# Designing a nanobody against a YdhG-like domain-containing protein

Target, a YdhG-like domain-containing protein: MGTVDDALADLPEPGRSCLRHVVAVARSVAPEATEGVSYGMPALKLDGKPLVGVVAAAKHLSIFPFSPAIVEAVAGRLDGYSLSKGTIRFTAEHPLPDSVVEEIVRRRLAEIRP

Starting nanobody binder (both chains numbered sequentially): QVQLVESGGGLVQAGGSLRLSCAASGRIDEYYTLGWFRQAPGKERESVAAIILSVDYTHYADSVKGRFTISRDNSKNTVYLQMNSLKPEDTAVYYCAAMDIASAGDDDDLSYWGQGTQVTVSS

In silico complex, binder last:
């Protein structure tokens, strides 16, 4: 069990299962990623750099790609979601499509290992 | 460019309280994490508490949960660390940091740090 897994285990449902699924999809794309804390949040890391971060806030869940270019690249696939420069907000009731999570992680991998 | 100035450190008896302040000059966009870190002699710097401005989220190190509270004054560019029930093991230099998570190609390239303020907790 790692830092991200521990942080998610403390969450109430349905957010816990929703974020565990997001992390599982991210790990399927980047199986060698390690767990840590980056920029004050639980995050998967690769080569010492943040890959993706996940947060359960009071009213939403969020994924952090650590890249505004990635948020911009996937924005057209995320109509109906709340986006900002560095974060994508969602809920367990309206989860991110797996294919969008995969694209986020693939694009971030390409930024880390160009 | 952001400059950070810490204040509020000092010497306090175990069980006491201190409130650290960090005043930021320059623009702090919602894409920053604002946080407190600490470094004790002979140890690596560690995260103490952080607030992620783009979401309603705070993070605390396990060693300080329930005793420390991070907060922000929305009308000022100021972040606070309220430290209660202080213990000798809380003795460290405390640093304020602003970390731009929207443009973080590397962990260190977009971060701003204060000079640090000493907190000493006597037994």
């Amino acid at each position: 069990m790692g830092t991200v897994d521990d942080a998610l285990a403390d969450l109430p449902e349905p957010g816990r299962s929703c974020l565990r699924h997001v992390v599982a999809v991210a790990r399927s794309v980047a199986p060698e990623a390690t767990e840590g804390v980056s920029y004050g949040m639980p995050a998967l890391k690769l080569d010492g750099k943040p890959l993706v971060g996940v947060v359960a806030a009071a009213k939403h869940l969020s994924i952090f790609p650590f890249s505004p270019a990635i948020v911009e690249a996937v924005a057209g696939r995320l109509d109906g979601y709340s986006l900002s420069k560095g974060t994508i907000r969602f809920t367990a009731e309206h989860p991110l499509p797996d294919s969008v999570v995969e694209e986020i992680v693939r694009r971030r991998l390409a930024e880390i290992r160009p | 460019q952001v400059q950070l100035v810490e204040s509020g450190g000092g010497l306090v008896q175990a069980g006491g309280s201190l409130r650290l302040s960090c005043a930021a000059s320059g623009r702090i966009d919602e894409y920053y994490t604002l946080g407190w870190f600490r470094q004790a002699p002979g140890k690596e710097r560690e995260s103490v508490a952080a607030i992620i401005l783009s979401v309603d989220y705070t993070h605390y190190a396990d060693s300080v949960k329930g005793r420390f509270t991070i907060s922000r004054d929305n009308s000022k560019n100021t972040v606070y660390l309220q430290m209660n029930s202080l213990k000798p093991e809380d003795t460290a230099v405390y640093y304020c940091a602003a970390m731009d998570i929207a443009s973080a190609g590397d962990d260190d390239d977009l971060s701003y740090w204060g000079q640090g303020t000493q907190v000493t907790v006597s037994s």

Every structure and outcome here is a computed prediction, and none comes from a measurement.

## Step 1

Q: Binder Glu30 in CDR1 grazes target Ser84, and Ala104 in CDR3 rests on target Tyr39. What follows from Glu30 to Trp with Ala104 to Phe?

A: The modelled interface deteriorates, so the starting sequence remains the working design. The variant cannot be placed reliably, which leaves crowding by the new rings as only a guess.

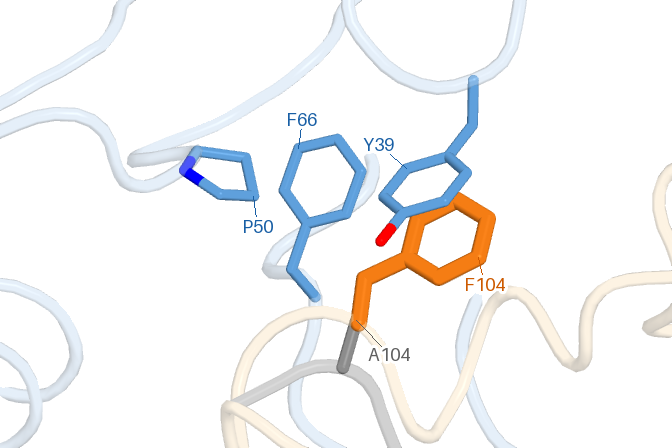
Ala104 to Phe, with the old side chain gray, the new one orange, and target Tyr39, Pro50 and Phe66 blue. Dashes in these pictures mark polar contacts in a single prediction; the text counts only contacts that most of the models share.

## Step 2

Q: In the binder's CDR3, Ala102 lies against target Lys85 and Ala104 against target Tyr39, while Asp107 skims target Ser38, Tyr39, Lys45 and Lys49. How do Ala102 to Phe, Ala104 to Ser and Asp107 to Trp fare?

A: Together they make the modelled interface deteriorate and are dropped. No dependable structure emerges to show which is responsible.

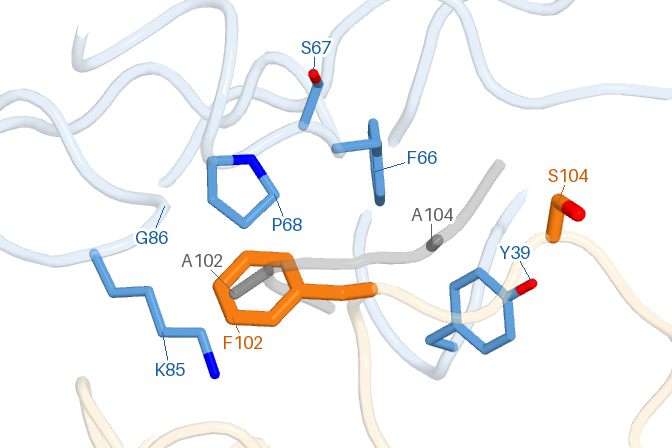
Ala102 to Phe and Ala104 to Ser, near target Tyr39, Pro68 and Lys85.

## Step 3

Q: In CDR2, binder Val55 meets target Phe64, and binder His59 meets target Gly40. What do Val55 to Tyr and His59 to Thr do?

A: The modelled interface deteriorates, and neither is kept. The new contacts are uncertain, though tyrosine may be too bulky for this position.

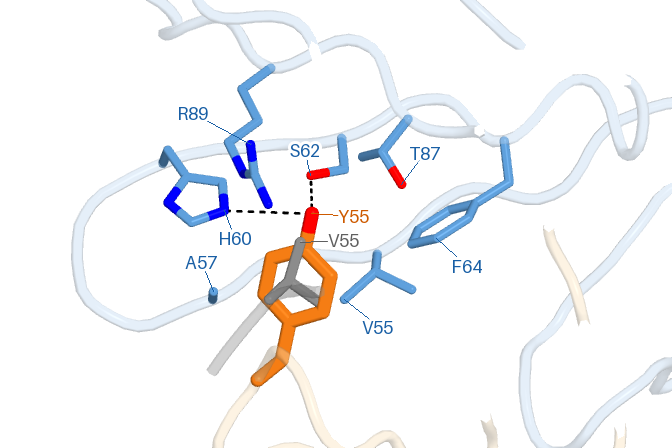
Binder Val55 to Tyr, near target His60, Phe64 and Arg89.

## Step 4

Q: Binder Asp56 has no stable partner, Tyr57 leans on target Val55, and His59 on target Gly40. What if CDR2 takes Asp56 to Phe, Tyr57 to Ile and His59 to Arg?

A: The modelled interface deteriorates sharply, and the working design stands. Losing the ring at position 57 could contribute, but the predicted arrangement is too uncertain to tell.

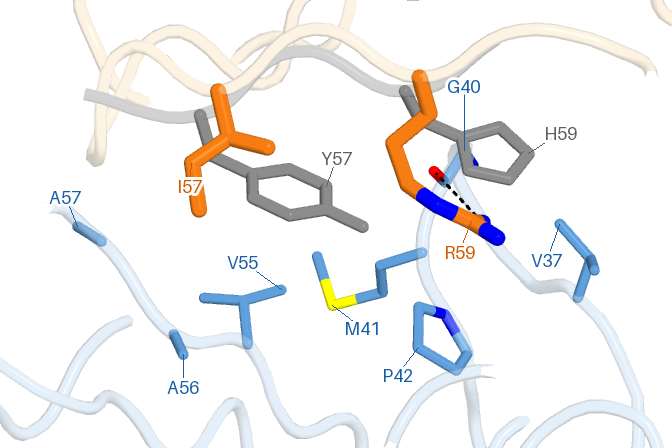
Tyr57 to Ile and His59 to Arg, near target Gly40, Pro42 and Val55.

## Step 5

Q: Binder Ser103 brushes target Pro68, and Asp107 sits loosely by target Ser38, Tyr39, Lys45 and Lys49. What comes of Ser103 to Gly and Asp107 to Thr?

A: The modelled interface holds about level, and the pair is not adopted. Gly103 still brushes Pro68, and Thr107 has no lasting contact. Binder Gly105 gains a backbone hydrogen bond with target Phe66 while binder Ile101 leaves target Tyr39, perhaps an even trade.

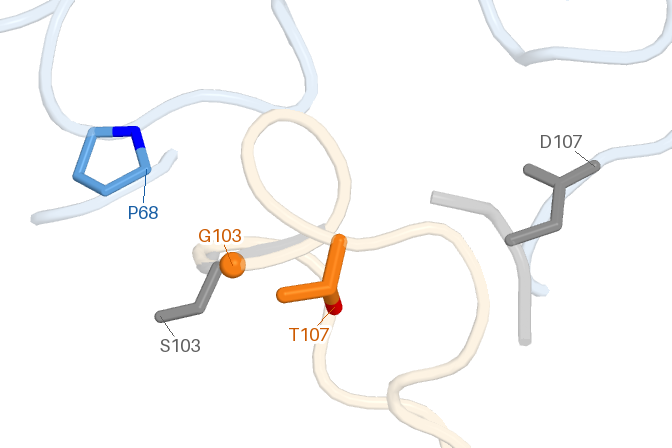
Asp107 to Thr and Ser103 to Gly with target Pro68, the old binder overlaid on the new placement.

## Step 6

Q: Binder Tyr57 contacts target Val55, and Asp100 in CDR3 just reaches target Tyr39. What is the effect of Tyr57 to Arg with Asp100 to Tyr?

A: Both are discarded because the modelled interface deteriorates. Arginine may replace a ring poorly against nonpolar valine, although no trustworthy structure supports that inference.

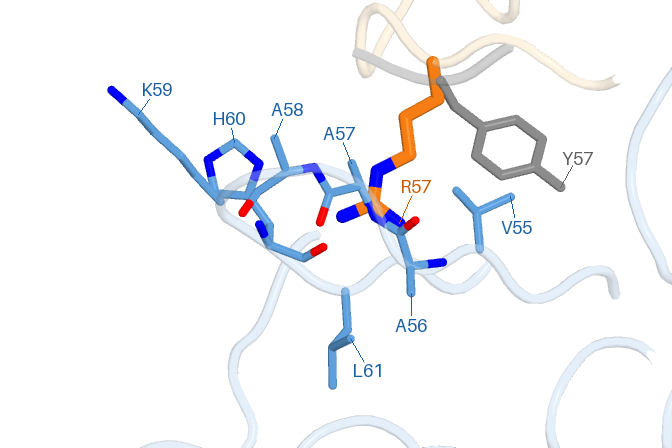
Tyr57 to Arg near target Val55, Lys59 and His60, the variant overlaid on the earlier placement.

## Step 7

Q: Binder Ser54 hydrogen-bonds through its backbone to target Arg89, binder Val55 touches target Phe64, and Asp107 lightly contacts the target around Lys45. How do Ser54 to Thr, Val55 to Tyr and Asp107 to Glu turn out?

A: A large deterioration of the modelled interface rules them out. The contacts are unresolved. Tyr55 has now appeared in two setbacks, but never alone.

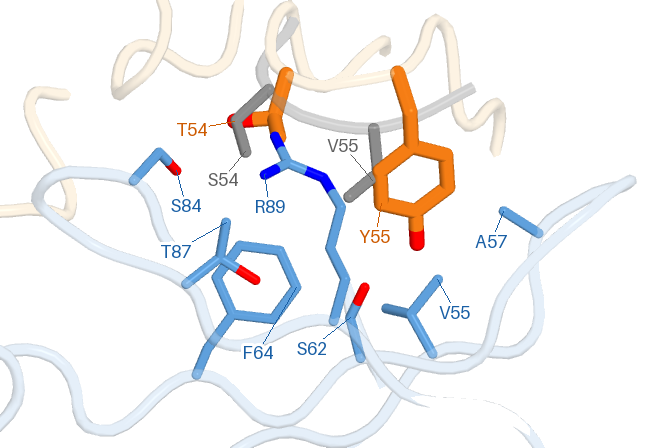
Binder Val55 to Tyr and Ser54 to Thr near target Phe64 and Arg89, the variant overlaid on the earlier placement.

## Step 8

Q: Binder Asp56 makes no regular contact, whereas Ala104 sits against target Tyr39. What happens with Asp56 to Ile and Ala104 to Leu?

A: The modelled interface deteriorates severely, and both are rejected. No reliable placement is found. Every enlargement of position 104 so far has accompanied a setback, suggesting limited room there.

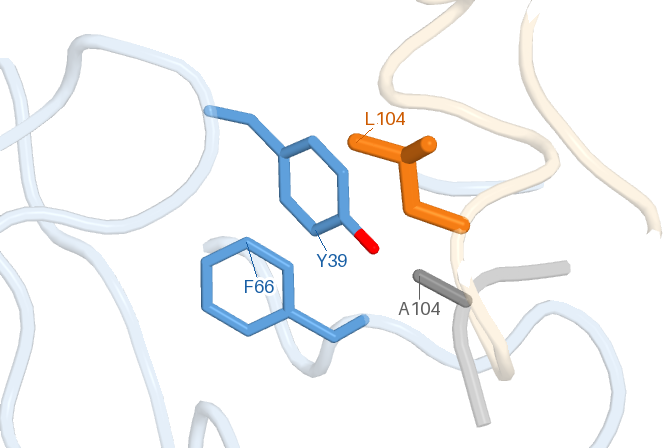
Ala104 to Leu, near target Tyr39 and Phe66.

## Step 9

Q: Binder Tyr57 lies on target Val55, and Ser111 in CDR3 grazes target Tyr39. What do Tyr57 to Phe and Ser111 to Gln bring?

A: The modelled interface is about as good as before, so the working design stays. Both contacts persist, and binder Gly105 adds a backbone hydrogen bond with target Phe66. The hydroxyl at position 57 appears dispensable when the ring remains.

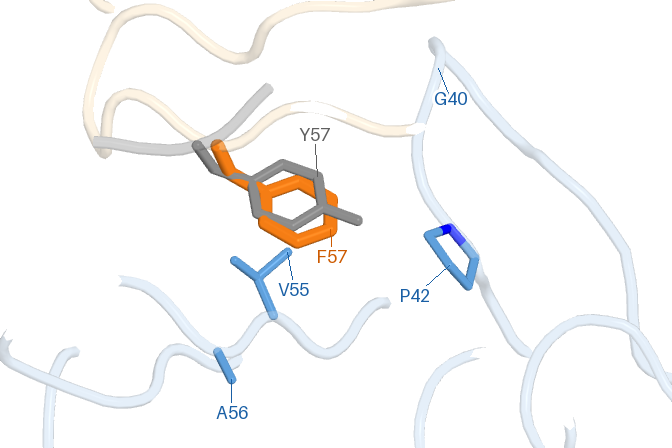
Tyr57 to Phe, near target Pro42 and Val55.

## Step 10

Q: Target Tyr39 is contacted firmly by binder Met99 in CDR3 and faintly by binder Ser111. What results from Met99 to Phe and Ser111 to Asp?

A: There is little difference in the modelled interface, and neither is retained. The new residues meet Tyr39 much as before, suggesting that position 99 accepts either hydrophobic side chain. Binder Tyr57 and His59 also reach target Pro42 and Val37, respectively, without evident benefit.

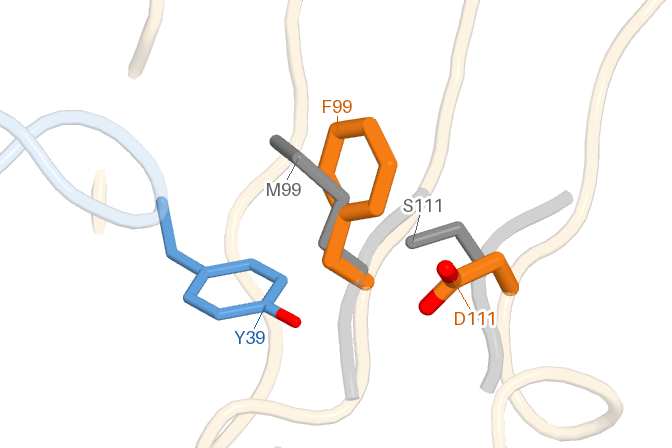
Met99 to Phe and Ser111 to Asp, beside target Tyr39.

## Step 11

Q: Binder His59 rests on target Gly40, and Gly105 in CDR3 skims target Lys49, Phe66 and Arg108. What about His59 to Trp with Gly105 to Trp?

A: The modelled interface is essentially unchanged, and the pair is set aside. Trp59 only grazes Gly40, as Trp105 does Phe66 and Arg108. Both rings probably bury too little surface to help.

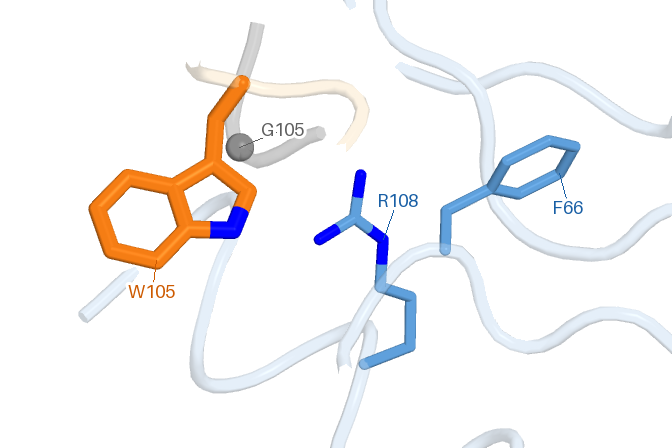
Gly105 to Trp, near target Phe66 and Arg108.

## Step 12

Q: Binder Tyr31 in CDR1 lies against target Lys85, and Ala104 against target Tyr39. How do Tyr31 to Asp and Ala104 to Gly fare?

A: The modelled interface improves greatly, and this becomes the working design. Asp31 nestles against target Lys85 and Gly86, hydrogen-bonding to their backbone and to target Ser84 and Thr87. A short carboxylate suits such a loop because it can accept bonds from both hydroxyls and backbone amides.

The Gly104 backbone bonds to target Arg108, possibly helped by glycine's flexibility. Binder Asp29 and Glu30 gain salt bridges to target Lys85 and Arg89, respectively. Either change, or both, could account for the improvement.

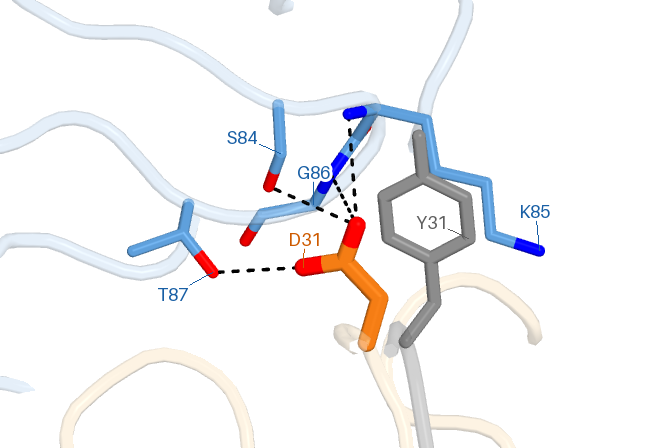
Tyr31 to Asp, with target Ser84, Lys85, Gly86 and Thr87.

## Step 13

Q: Binder Asp31 bonds to the target loop from Ser84 to Thr87, and Ala102 touches target Pro68 and Lys85. What follows from Asp31 to Met and Ala102 to Trp?

A: The modelled interface deteriorates steeply, so the step 12 design stays. The geometry is uncertain, but methionine cannot reproduce a carboxylate's hydrogen bonds, and tryptophan may not fit where alanine did.

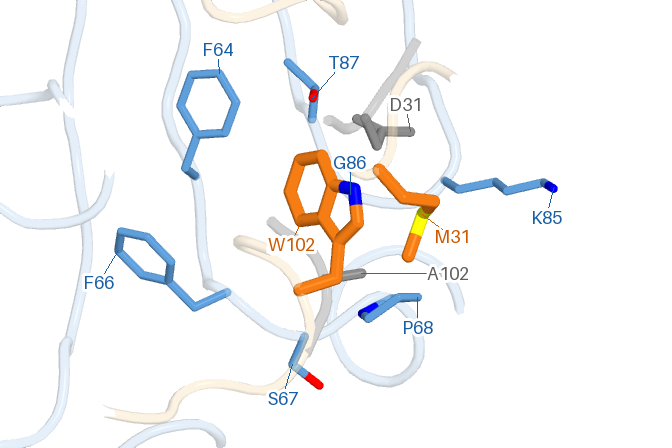
Asp31 to Met and Ala102 to Trp, near target Pro68, Lys85 and Thr87.

## Step 14

Q: Binder Asp100 now forms a salt bridge with target Lys85, and Ile101 sits among target Tyr39, Met41, Phe64 and Phe66. What do Asp100 to Glu and Ile101 to Lys do?

A: They cause a large deterioration of the modelled interface and are dropped. Glu100 preserves the salt bridge, but Lys101 keeps only Tyr39 and Phe64, and binder Asp31 loses its packing against target Gly86 and its bond to target Thr87. Putting a charge in a hydrophobic pocket is the likelier cost.

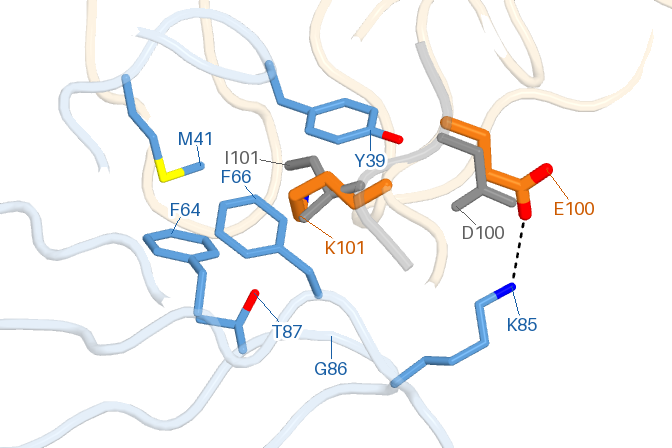
Ile101 to Lys and Asp100 to Glu, near target Tyr39, Phe64 and Lys85.

## Step 15

Q: Binder Ile101 occupies that same pocket, and Ser103 hydrogen-bonds to target Tyr39. What comes of Ile101 to Phe with Ser103 to Arg?

A: The modelled interface improves, and both join the working design. Phe101 keeps the pocket contacts and extends to target Gly86, while Arg103 lies against target Pro68. The binder's backbone gains a hydrogen bond from Ala102 to target Ser67, and its Gly104 switches from target Arg108 to Tyr39. A ring plausibly fills the aromatic pocket better, though Arg103 may also contribute.

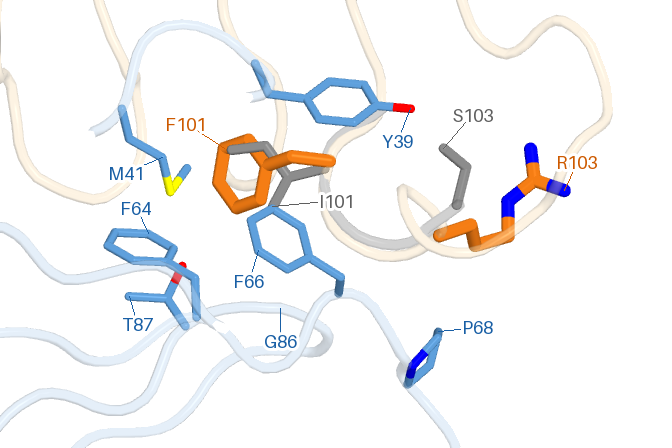
Ile101 to Phe and Ser103 to Arg, near target Tyr39, Phe64, Phe66 and Pro68.

## Step 16

Q: In CDR2, binder Ile52 touches target Met41 and Phe64, and binder Val55 touches target His60 and Phe64. Asp106 in CDR3 lacks a steady partner. What happens with Ile52 to Val, Val55 to Glu and Asp106 to Glu?

A: An improvement in the modelled interface carries all three forward. Val52 keeps only Met41. Glu55 lies against target Val55, His60 and Phe64, hydrogen-bonds to target His60 and Ser62, and forms a salt bridge with target Arg89. Glu106 pairs with target Lys49 and bonds through its backbone to target Tyr39.

Binder Asp107 also engages target Ser38 and Lys45, while binder Ser54 loses its bonds to target Thr87 and Arg89. Acids long enough to reach the target's basic residues probably outweigh the losses, though no change is tested alone.

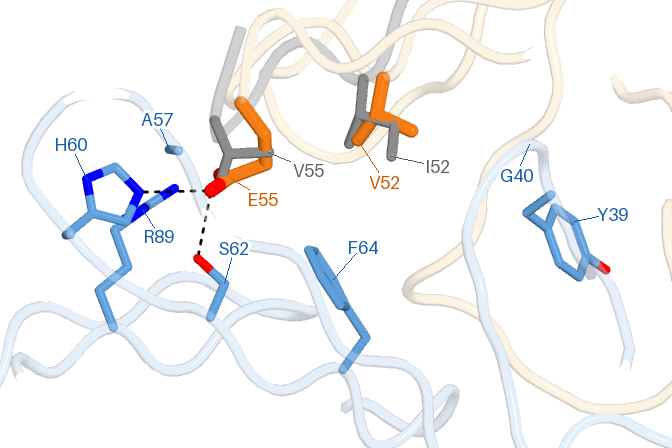
Binder Val55 to Glu and Ile52 to Val, near target His60, Ser62, Phe64 and Arg89.

## Step 17

Q: Binder Asp31 bonds to the target's Ser84 to Thr87 loop, and Tyr57 spans target Pro42 and Val55. How do Asp31 to Gly and Tyr57 to Leu turn out?

A: The modelled interface deteriorates, leaving the step 16 design in place. Gly31 makes no lasting contact, Leu57 retains only target Val55, and binder Val52 and His59 lose their packing. New hydrogen bonds from binder Glu30 and Ser54 to the loop apparently fail to compensate.

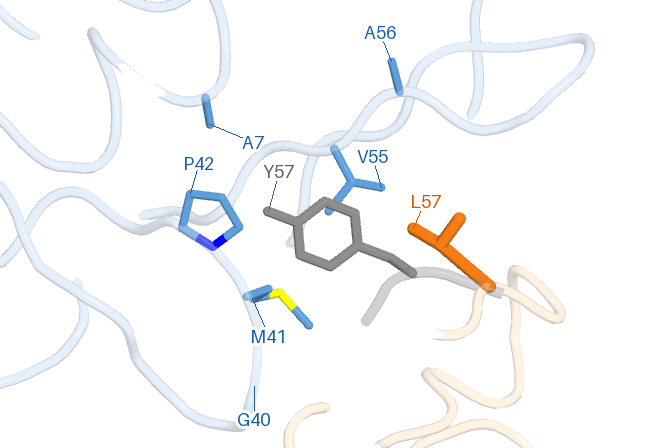
Tyr57 to Leu, near target Met41, Pro42 and Val55.

## Step 18

Q: Binder Asp31 holds the same loop, Phe101 fills the hydrophobic pocket, and the backbone of Asp109 in CDR3 bonds to target Tyr39. What results from Asp31 to Phe, Phe101 to Leu and Asp109 to Ser?

A: None is kept, as the modelled interface deteriorates sharply. Phe31 touches target Ser84 and Lys85 without hydrogen bonds, Ser109 disengages, and binder Glu30 loses its salt bridge to target Arg89. Leu101 still meets the same pocket residues, so the lost polar contacts seem the likelier cause.

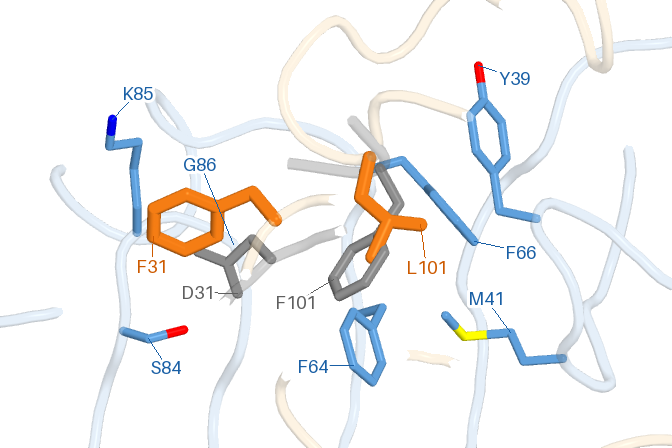
Phe101 to Leu and Asp31 to Phe, near target Tyr39, Phe64, Ser84 and Lys85.

## Step 19

Q: Binder Ser54 grazes target Thr87 and Arg89, Ala102 contacts target Ser67 and Lys85, and Glu106 pairs with target Lys49. What do Ser54 to Arg, Ala102 to Ile and Glu106 to Tyr bring?

A: The modelled interface deteriorates, and the working design stands. Arg54 presses against target Ser84 and Arg89, bringing positive charges together. Ile102 loses the backbone bond to Ser67, and Tyr106 touches Lys49 without a salt bridge. Binder Glu30 also parts from Arg89, so poorer charge matching is a plausible explanation.

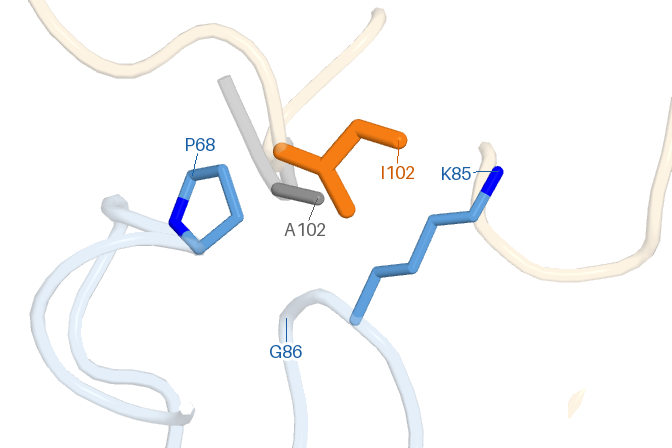
Ala102 to Ile, near target Pro68, Lys85 and Gly86.

## What the target wants from a binder

The best design overall comes from step 16 and has a confidently modelled interface, far better than the starting one. It carries Tyr31 to Asp, Ile52 to Val, Val55 to Glu, Ile101 to Phe, Ser103 to Arg, Ala104 to Gly and Asp106 to Glu.

Its sequence: QVQLVESGGGLVQAGGSLRLSCAASGRIDEDYTLGWFRQAPGKERESVAAIVLSEDYTHYADSVKGRFTISRDNSKNTVYLQMNSLKPEDTAVYYCAAMDFARGGEDDDLSYWGQGTQVTVSS

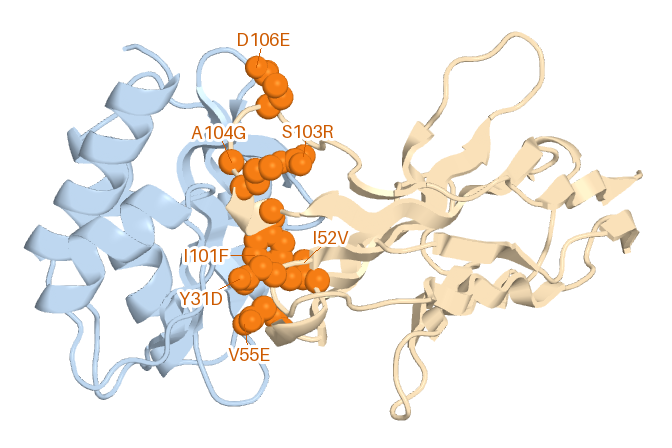
The whole final complex, with the target pale blue, the binder pale orange and side chains that differ from the start as orange spheres.

The predictions favor a hydrophobic centre surrounded by acidic side chains. At the centre, binder Phe101 sits among target Tyr39, Met41, Phe64 and Phe66, supported by binder Thr33, Val52 and Met99. Nearby, an aromatic ring at binder position 57 covers target Pro42 and Val55.

Around this centre, they favor aspartate at binder position 31 for the target's Ser84 to Thr87 loop, glutamates at 30 and 55 for target Arg89, and acids at 106 and 107 for target Lys49 and Lys45. Small residues at binder positions 102 and 104 seem to let the CDR3 backbone bond to target Ser67 and Phe66.

Because the changes came in groups, the cautions are inferences too. The predictions disfavor replacing binder Asp31, adding bulk at 102 or 104, placing tyrosine at 55, removing the ring at 57, and putting a positive charge in the pocket at 101 or beside target Arg89 at 54.